# Designing a minibinder against human PHLDA2

The target was the PH domain of human pleckstrin homology-like domain family A member 2 (PHLDA2).

Target sequence: VLREGELEKRSDSLFQLWKKKRGVLTSDRLSLFPASPRARPKELRFHSILKVDCVERTGKYVYFTIVTTDHKEIDFRCAGESCWNAAIALALI

Starting binder sequence: SEEKRRQAEAAAAQHASDMSELKRRFGERVERDGLTPELLQRFLEAAASLDRDYELQLEQVAAQ

A model of the two together, with the target as the first chain:
Amino acid sequence: VLREGELEKRSDSLFQLWKKKRGVLTSDRLSLFPASPRARPKELRFHSILKVDCVERTGKYVYFTIVTTDHKEIDFRCAGESCWNAAIALALI
Amino acid sequence: SEEKRRQAEAAAAQHASDMSELKRRFGERVERDGLTPELLQRFLEAAASLDRDYELQLEQVAAQ
């Protein structure tokens, strides 16, 4: 496990709400465990990730987007000090 | 102010450390697997991501 902690993923729904996830970063994937036991975990294997784009920083959050190899964009935000965006970018090598 | 200066220095140190680690990992991958267009692209995208995060950190510091 390279990194473990909280981040938020923007929902795929029409309302695009931010949902808390427990992230687990390993050498080959990012796993996202929902806070709700009803929701299913999501895995993003690194072979499916093209890049991580840093979009914006505010006083509370850094916003970044993972672009997949089929060009889907998955939006995230996390506390700035958590450095999730940098950890993922480094892990992709 | 002194706090802004400290935050900017910390951001620069973090960026330098992350870039050194990126270059190290890239070198290991080239040595192990050879240089491919896909690996080069991954390196360039990771470097751009680290640079962009640094730029955003400096903008956040200046805005405080």
């Amino acid at each position: 496990v390279l990194r473990e902690g909280e981040l938020e993923k923007r929902s795929d729904s029409l309302f695009q709400l931010w949902k808390k996830k427990r992230g687990v970063l390993t050498s080959d994937r990012l796993s996202l465990f929902p806070a709700s036991p009803r929701a299913r975990p999501k895995e993003l294997r690194f072979h499916s990730i093209l890049k991580v784009d840093c979009v914006e920083r505010t006083g509370k959050y850094v916003y970044f987007t993972i672009v997949t190899t089929d060009h889907k964009e998955i939006d995230f935000r996390c506390a700035g000090e958590s450095c999730w965006n940098a950890a993922i970018a480094l892990a992709l090598i | 102010s002194e706090e802004k200066r400290r935050q900017a220095e910390a951001a620069a140190a973090q960026h330098a450390s992350d870039m050194s680690e990126l270059k190290r990992r890239f070198g290991e991958r080239v040595e192990r697997d050879g240089l491919t267009p896909e690996l080069l692209q991954r390196f360039l995208e990771a470097a751009a991501s680290l640079d962009r995060d640094y730029e955003l950190q400096l903008e956040q510091v200046a805005a405080q």

All structures and binding outcomes here were computed, and none was tested by experiment.

1. The first design changed binder Gly27 to Ala in helix 1 and Glu55 to Pro in helix 2, where neither original residue had steady contact with the target. Predicted affinity decreased sharply, and the starting sequence remained the working design. No reliable bound arrangement emerged, probably because proline, which lacks a backbone NH, disrupted helix 2, although the edits were not separated.

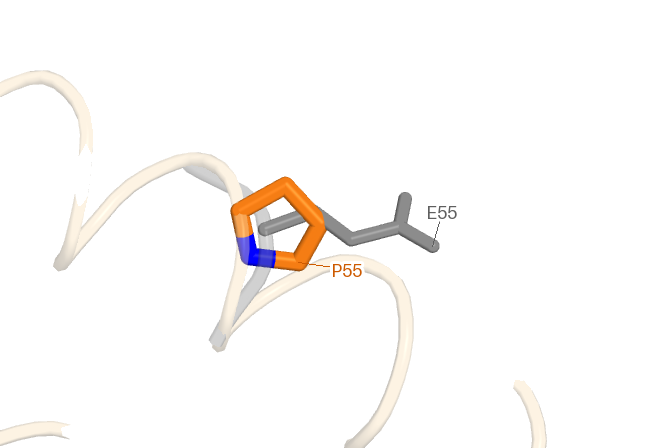
Glu55 to Pro, laid onto the earlier pose with no target residue near enough to draw; close-ups show old side chains in gray, new ones in orange and target residues in blue. Dashes in these pictures mark polar contacts in a single prediction; the discussion ignores those that don't recur across predictions.

2. Next came Leu50 to Tyr and Asp53 to Glu. The leucine had rested against target Ala86, while the aspartate had touched target Cys54, formed a salt bridge with Arg57 and hydrogen-bonded to Asn85. The pair was computed to be strongly unfavorable and was dropped. The binder could not be placed with confidence. Since glutamate kept the charge, its extra length or the bulk of tyrosine was the likelier problem.

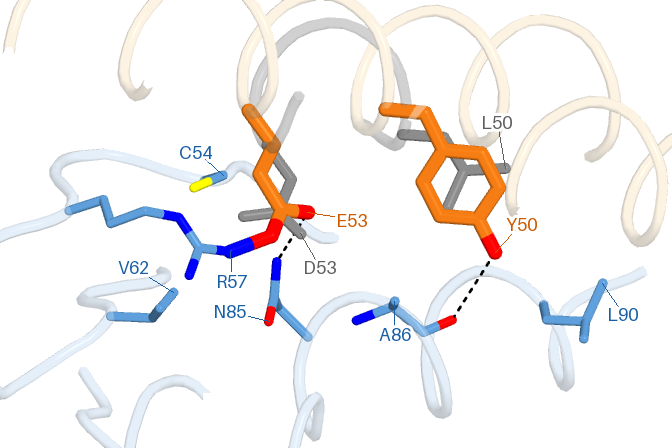
Asp53 to Glu and Leu50 to Tyr, with target Cys54, Arg57, Asn85 and Ala86.

3. Glu21 to Ala was combined with Ser49 to Asn. The glutamate had lain against target Leu90, and the serine had hydrogen-bonded to the backbone of target Val52. Predicted affinity increased greatly, and this became the working design. Ala21 still touched Leu90, while Asn49 contacted Val52 and bonded to the backbones of target Cys54 and Asn85. Removing a charge beside a hydrophobic residue may have helped, as may the new hydrogen bonds, but neither edit was tested alone.

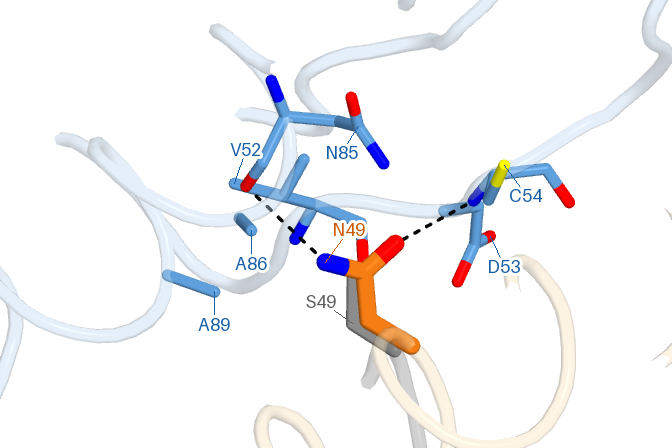
Ser49 to Asn, with target Val52, Cys54 and Asn85.

4. Leu39 to Arg altered a helix 2 residue that only grazed target Ile93. The result was a much poorer predicted binder and was not kept. Arg39 remained just as peripheral, but contacts shifted elsewhere: binder Phe26 met Ile93, Arg25 left it, and Glu45 lost target Lys51. The local contacts did not explain the loss, though the leucine may have helped position the binder's helices.

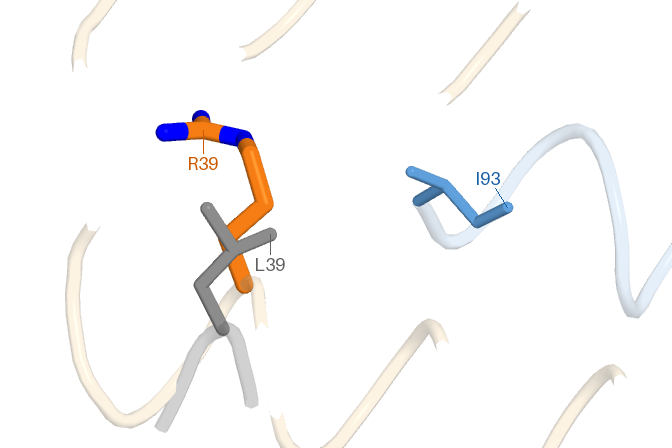
Leu39 to Arg, with target Ile93.

5. Ala46 to Gln and Gln60 to Lys both fell in helix 2. The alanine had sat against target Ala89, and the glutamine had bonded to the backbone of target Thr58. Predicted affinity decreased markedly, so both edits were discarded. Gln46 touched target Leu92 and Ile93 as well as Ala89, but Lys60 only brushed Thr58 and Gly59, and binder Asn49 lost its bond to Asn85. Crowding at position 46 or the missing hydrogen bonds could have outweighed the added contact.

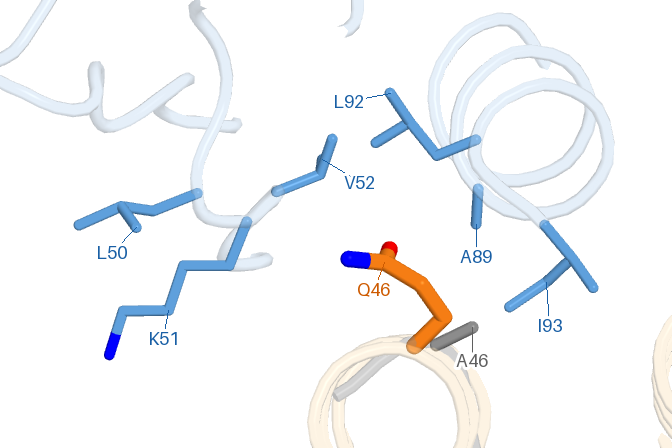
Ala46 to Gln, with target Ala89, Leu92 and Ile93.

6. This design paired Asn49 to Ser with Leu56 to Phe. The asparagine had engaged target Val52, Cys54 and Asn85, and the leucine had lain along target strand residues Cys54, Glu56 and Arg57. The combination was computed to be highly unfavorable, and the working design stood. There was no trustworthy complex to inspect. Serine had been compatible with the starting pose, which cast suspicion, without proof, on the aromatic ring at position 56.

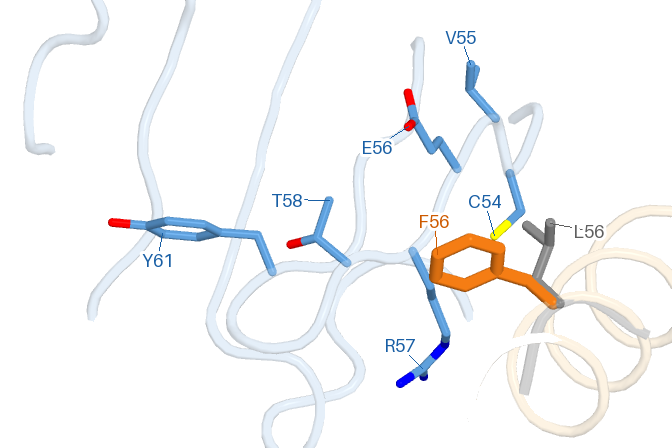
Leu56 to Phe, laid onto the earlier pose, with target Cys54, Glu56 and Arg57.

7. Glu45 to Tyr replaced a helix 2 residue that touched target Lys51 but sat near the like charge of target Asp53. This was a better predicted binder and became the working design. Tyr45 lay against both Leu50 and Lys51 of the target, and binder Arg42 regained a hydrogen bond to the Leu92 backbone. The edit plausibly relieved charge repulsion while covering more of the strand with a broad, neutral ring.

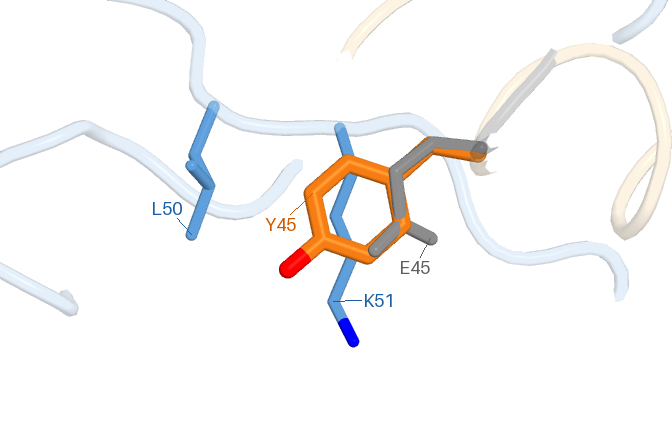
Glu45 to Tyr, with target Leu50 and Lys51.

8. Tyr45 to Gln then exchanged that ring, with its contacts to target Leu50 and Lys51, for a flexible amide. Predicted affinity decreased steeply, and tyrosine was retained. Gln45 reached only Lys51. Because glutamine is also neutral, the comparison suggested that tyrosine's packing mattered beyond the simple removal of a negative charge.

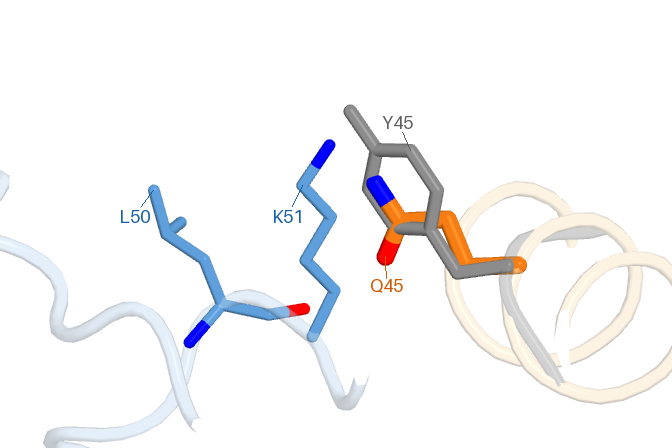
Tyr45 to Gln, with target Leu50 and Lys51.

9. Arg25 to Val accompanied Asp53 to Pro. The arginine had bonded to the backbone of target Leu90 and leaned on Leu90 and Ile93, while the aspartate had engaged target Cys54, Arg57 and Asn85. A far poorer predicted binder resulted and was set aside. Val25 kept only Ile93 and Pro53 only Cys54, although binder Gln57 gained a hydrogen bond to target Arg57. The lost polar interactions and a proline within helix 2 were both likely costs.

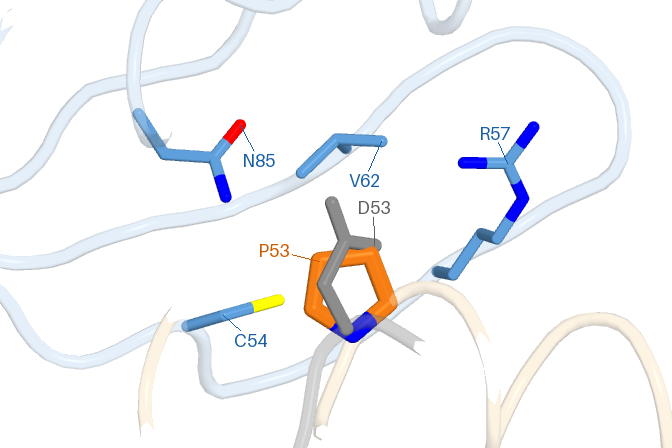
Asp53 to Pro, with target Cys54, Arg57 and Asn85.

10. Leu22 to Tyr was made together with Tyr45 to Leu. The leucine had contacted target Leu90 and Ile93, and the tyrosine target Leu50 and Lys51. These edits were computed to be very unfavorable, and neither was carried forward. Leu45 kept both neighbors, and Tyr22 added contact with target Ala89 and a bond to the Ala86 backbone. However, binder Asp53 lost its hydrogen bond to Asn85, and Gln60 lost one to Gly59. The larger residue at 22 may have shifted the binder, or leucine may have substituted poorly for the ring at 45.

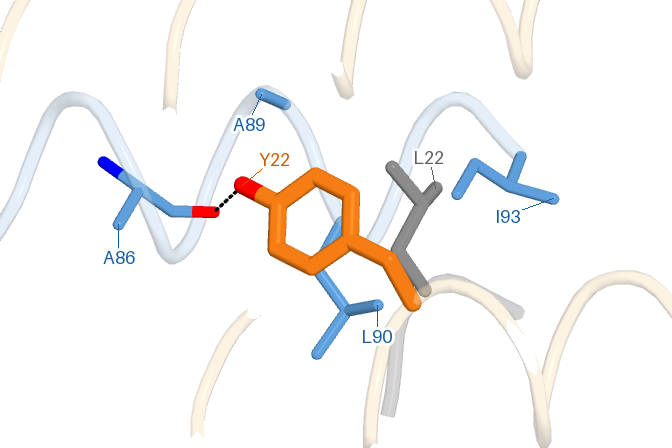
Leu22 to Tyr, with target Ala86, Ala89, Leu90 and Ile93.

11. Ala21 to Tyr and Leu56 to Tyr replaced residues touching, respectively, target Leu90 and target Glu56 and Arg57. Predicted affinity decreased substantially, leaving the working design as it was. The binder found no dependable placement. As in design 6, a ring at position 56 may have fitted badly against the strand, though bulk at 21 could also have been responsible.

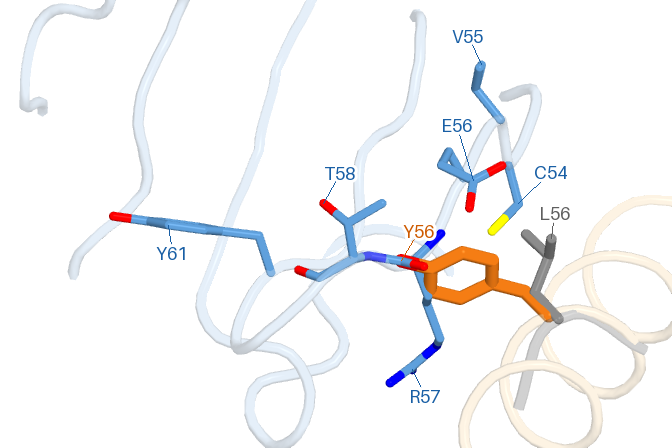
Leu56 to Tyr, laid onto the earlier pose, with target Cys54, Glu56 and Arg57.

12. Asp18 to Phe was paired with Asn49 to Ser. The aspartate, in helix 1, had scarcely reached target Ala86 and Leu90, while the asparagine had touched Val52 and bonded to the Cys54 and Asn85 backbones. Predicted affinity increased, and both edits entered the working design. Phe18 settled against target Cys83 and Ala86, and Ser49 bonded to the Val52 backbone, though binder Gln60 lost its bond to Gly59. New hydrophobic contact from the phenylalanine was a plausible explanation, but its share could not be separated from the serine's.

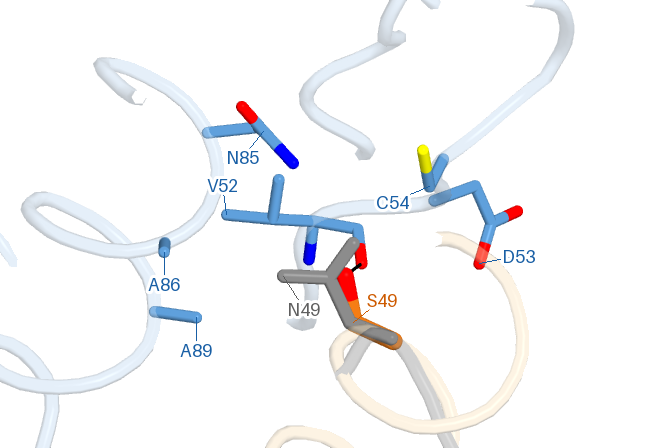
Asn49 to Ser, with target Val52, Cys54 and Asn85.

13. Arg25 to Ile and Arg42 to Met made two charged positions hydrophobic. Arg25 had engaged target Leu90 and Ile93, and Arg42 had bonded to the backbones of target Phe46, Ile49 and Leu92. Predicted affinity was essentially unchanged, and the arginines stayed. Each new side chain touched only Ile93, and binder Ala46 lost target Ala89. The contacts did not explain this tolerance; perhaps the arginines' hydrogen bonds offered little advantage over bonds to water.

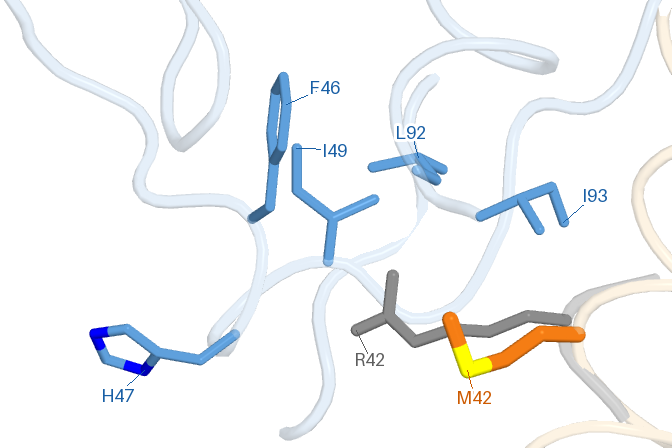
Arg42 to Met, with target Phe46, Ile49, Leu92 and Ile93.

14. Leu22 to Glu and Arg29 to Tyr both lay in helix 1. The leucine had rested on target Leu90 and Ile93, and the arginine had touched Ile93 and bonded to its backbone. This much poorer predicted binder was rejected. Glu22 kept the same neighbors, Tyr29 met Ile93 without the hydrogen bond, and binder Ala21 lost Leu90. Pressing a carboxylate against hydrophobic side chains was probably costly, and the edit at 29 may have added to the penalty.

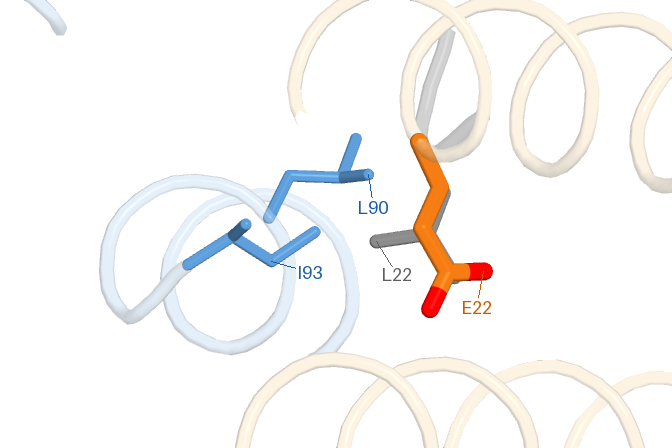
Leu22 to Glu, with target Leu90 and Ile93.

15. Arg52 to Met changed a helix 2 residue lying against target Cys54. The edit was computed to be roughly neutral, and the working design kept arginine. Met52 made the same contact, suggesting that this position relied on the nonpolar stretch of its side chain more than on charge.

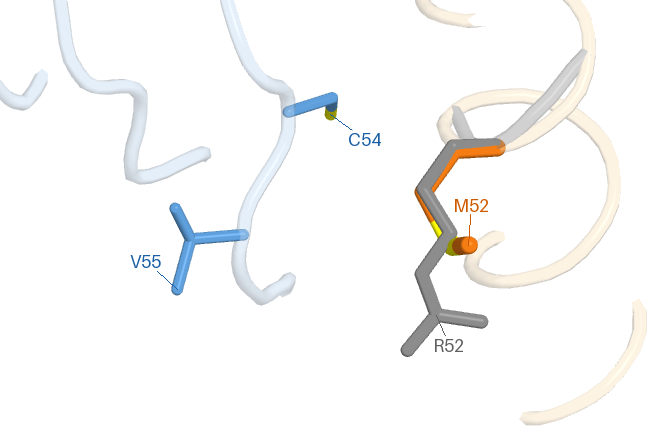
Arg52 to Met, with target Cys54 and Val55.

16. Arg29 to Glu came with Tyr45 to Pro. The arginine had touched and hydrogen-bonded to target Ile93, and the tyrosine had covered target Leu50 and Lys51. Predicted affinity decreased heavily, and neither edit was kept. No convincing bound structure was obtained. Proline removed the ring and probably distorted helix 2, while glutamate could not have donated the arginine's hydrogen bond.

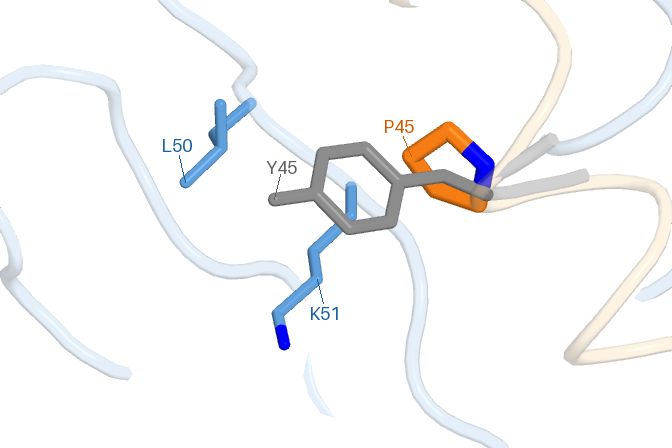
Tyr45 to Pro, laid onto the earlier pose, with target Leu50 and Lys51.

Design 12 was the best of the series, a far better predicted binder than the start, with a confidently modelled interface. Its net edits were Asp18 to Phe, Glu21 to Ala and Glu45 to Tyr, position 49 having returned to serine.

Final binder sequence: SEEKRRQAEAAAAQHASFMSALKRRFGERVERDGLTPELLQRFLYAAASLDRDYELQLEQVAAQ

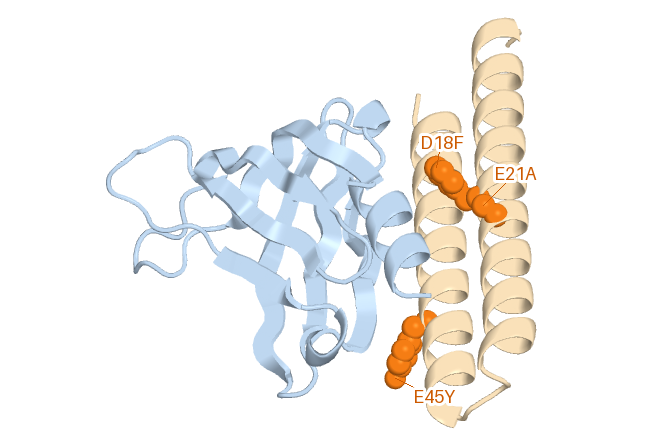
The final complex, with the target in pale blue, the binder in pale orange and the side chains that differ from the start as orange spheres.

Overall, the predictions favored a largely hydrophobic face on binder helix 1, with Phe18, a small Ala21 and Leu22 covering target Cys83, Ala86, Leu90 and Ile93. On helix 2 they favored an aromatic residue at 45 over target Leu50 and Lys51, the only gain traced to a single edit. They also supported a small residue at 46, serine or asparagine at 49 to bond with the target backbone, leucines at 50 and 56, and aspartate at 53 facing target Arg57 and Asn85. Those preferences, like the ones in helix 1, rested on paired edits. The binder's arginines at 25, 42 and 52 could give way to suitable hydrophobic residues with little predicted change, whereas Arg29 and Gln60 were replaced only in poorer predicted binders. The computed results argued against prolines within helix 2, acidic residues facing the target's hydrophobic patch, arginine at 39 and, more tentatively, extra bulk at 22, 46, 50 and 56.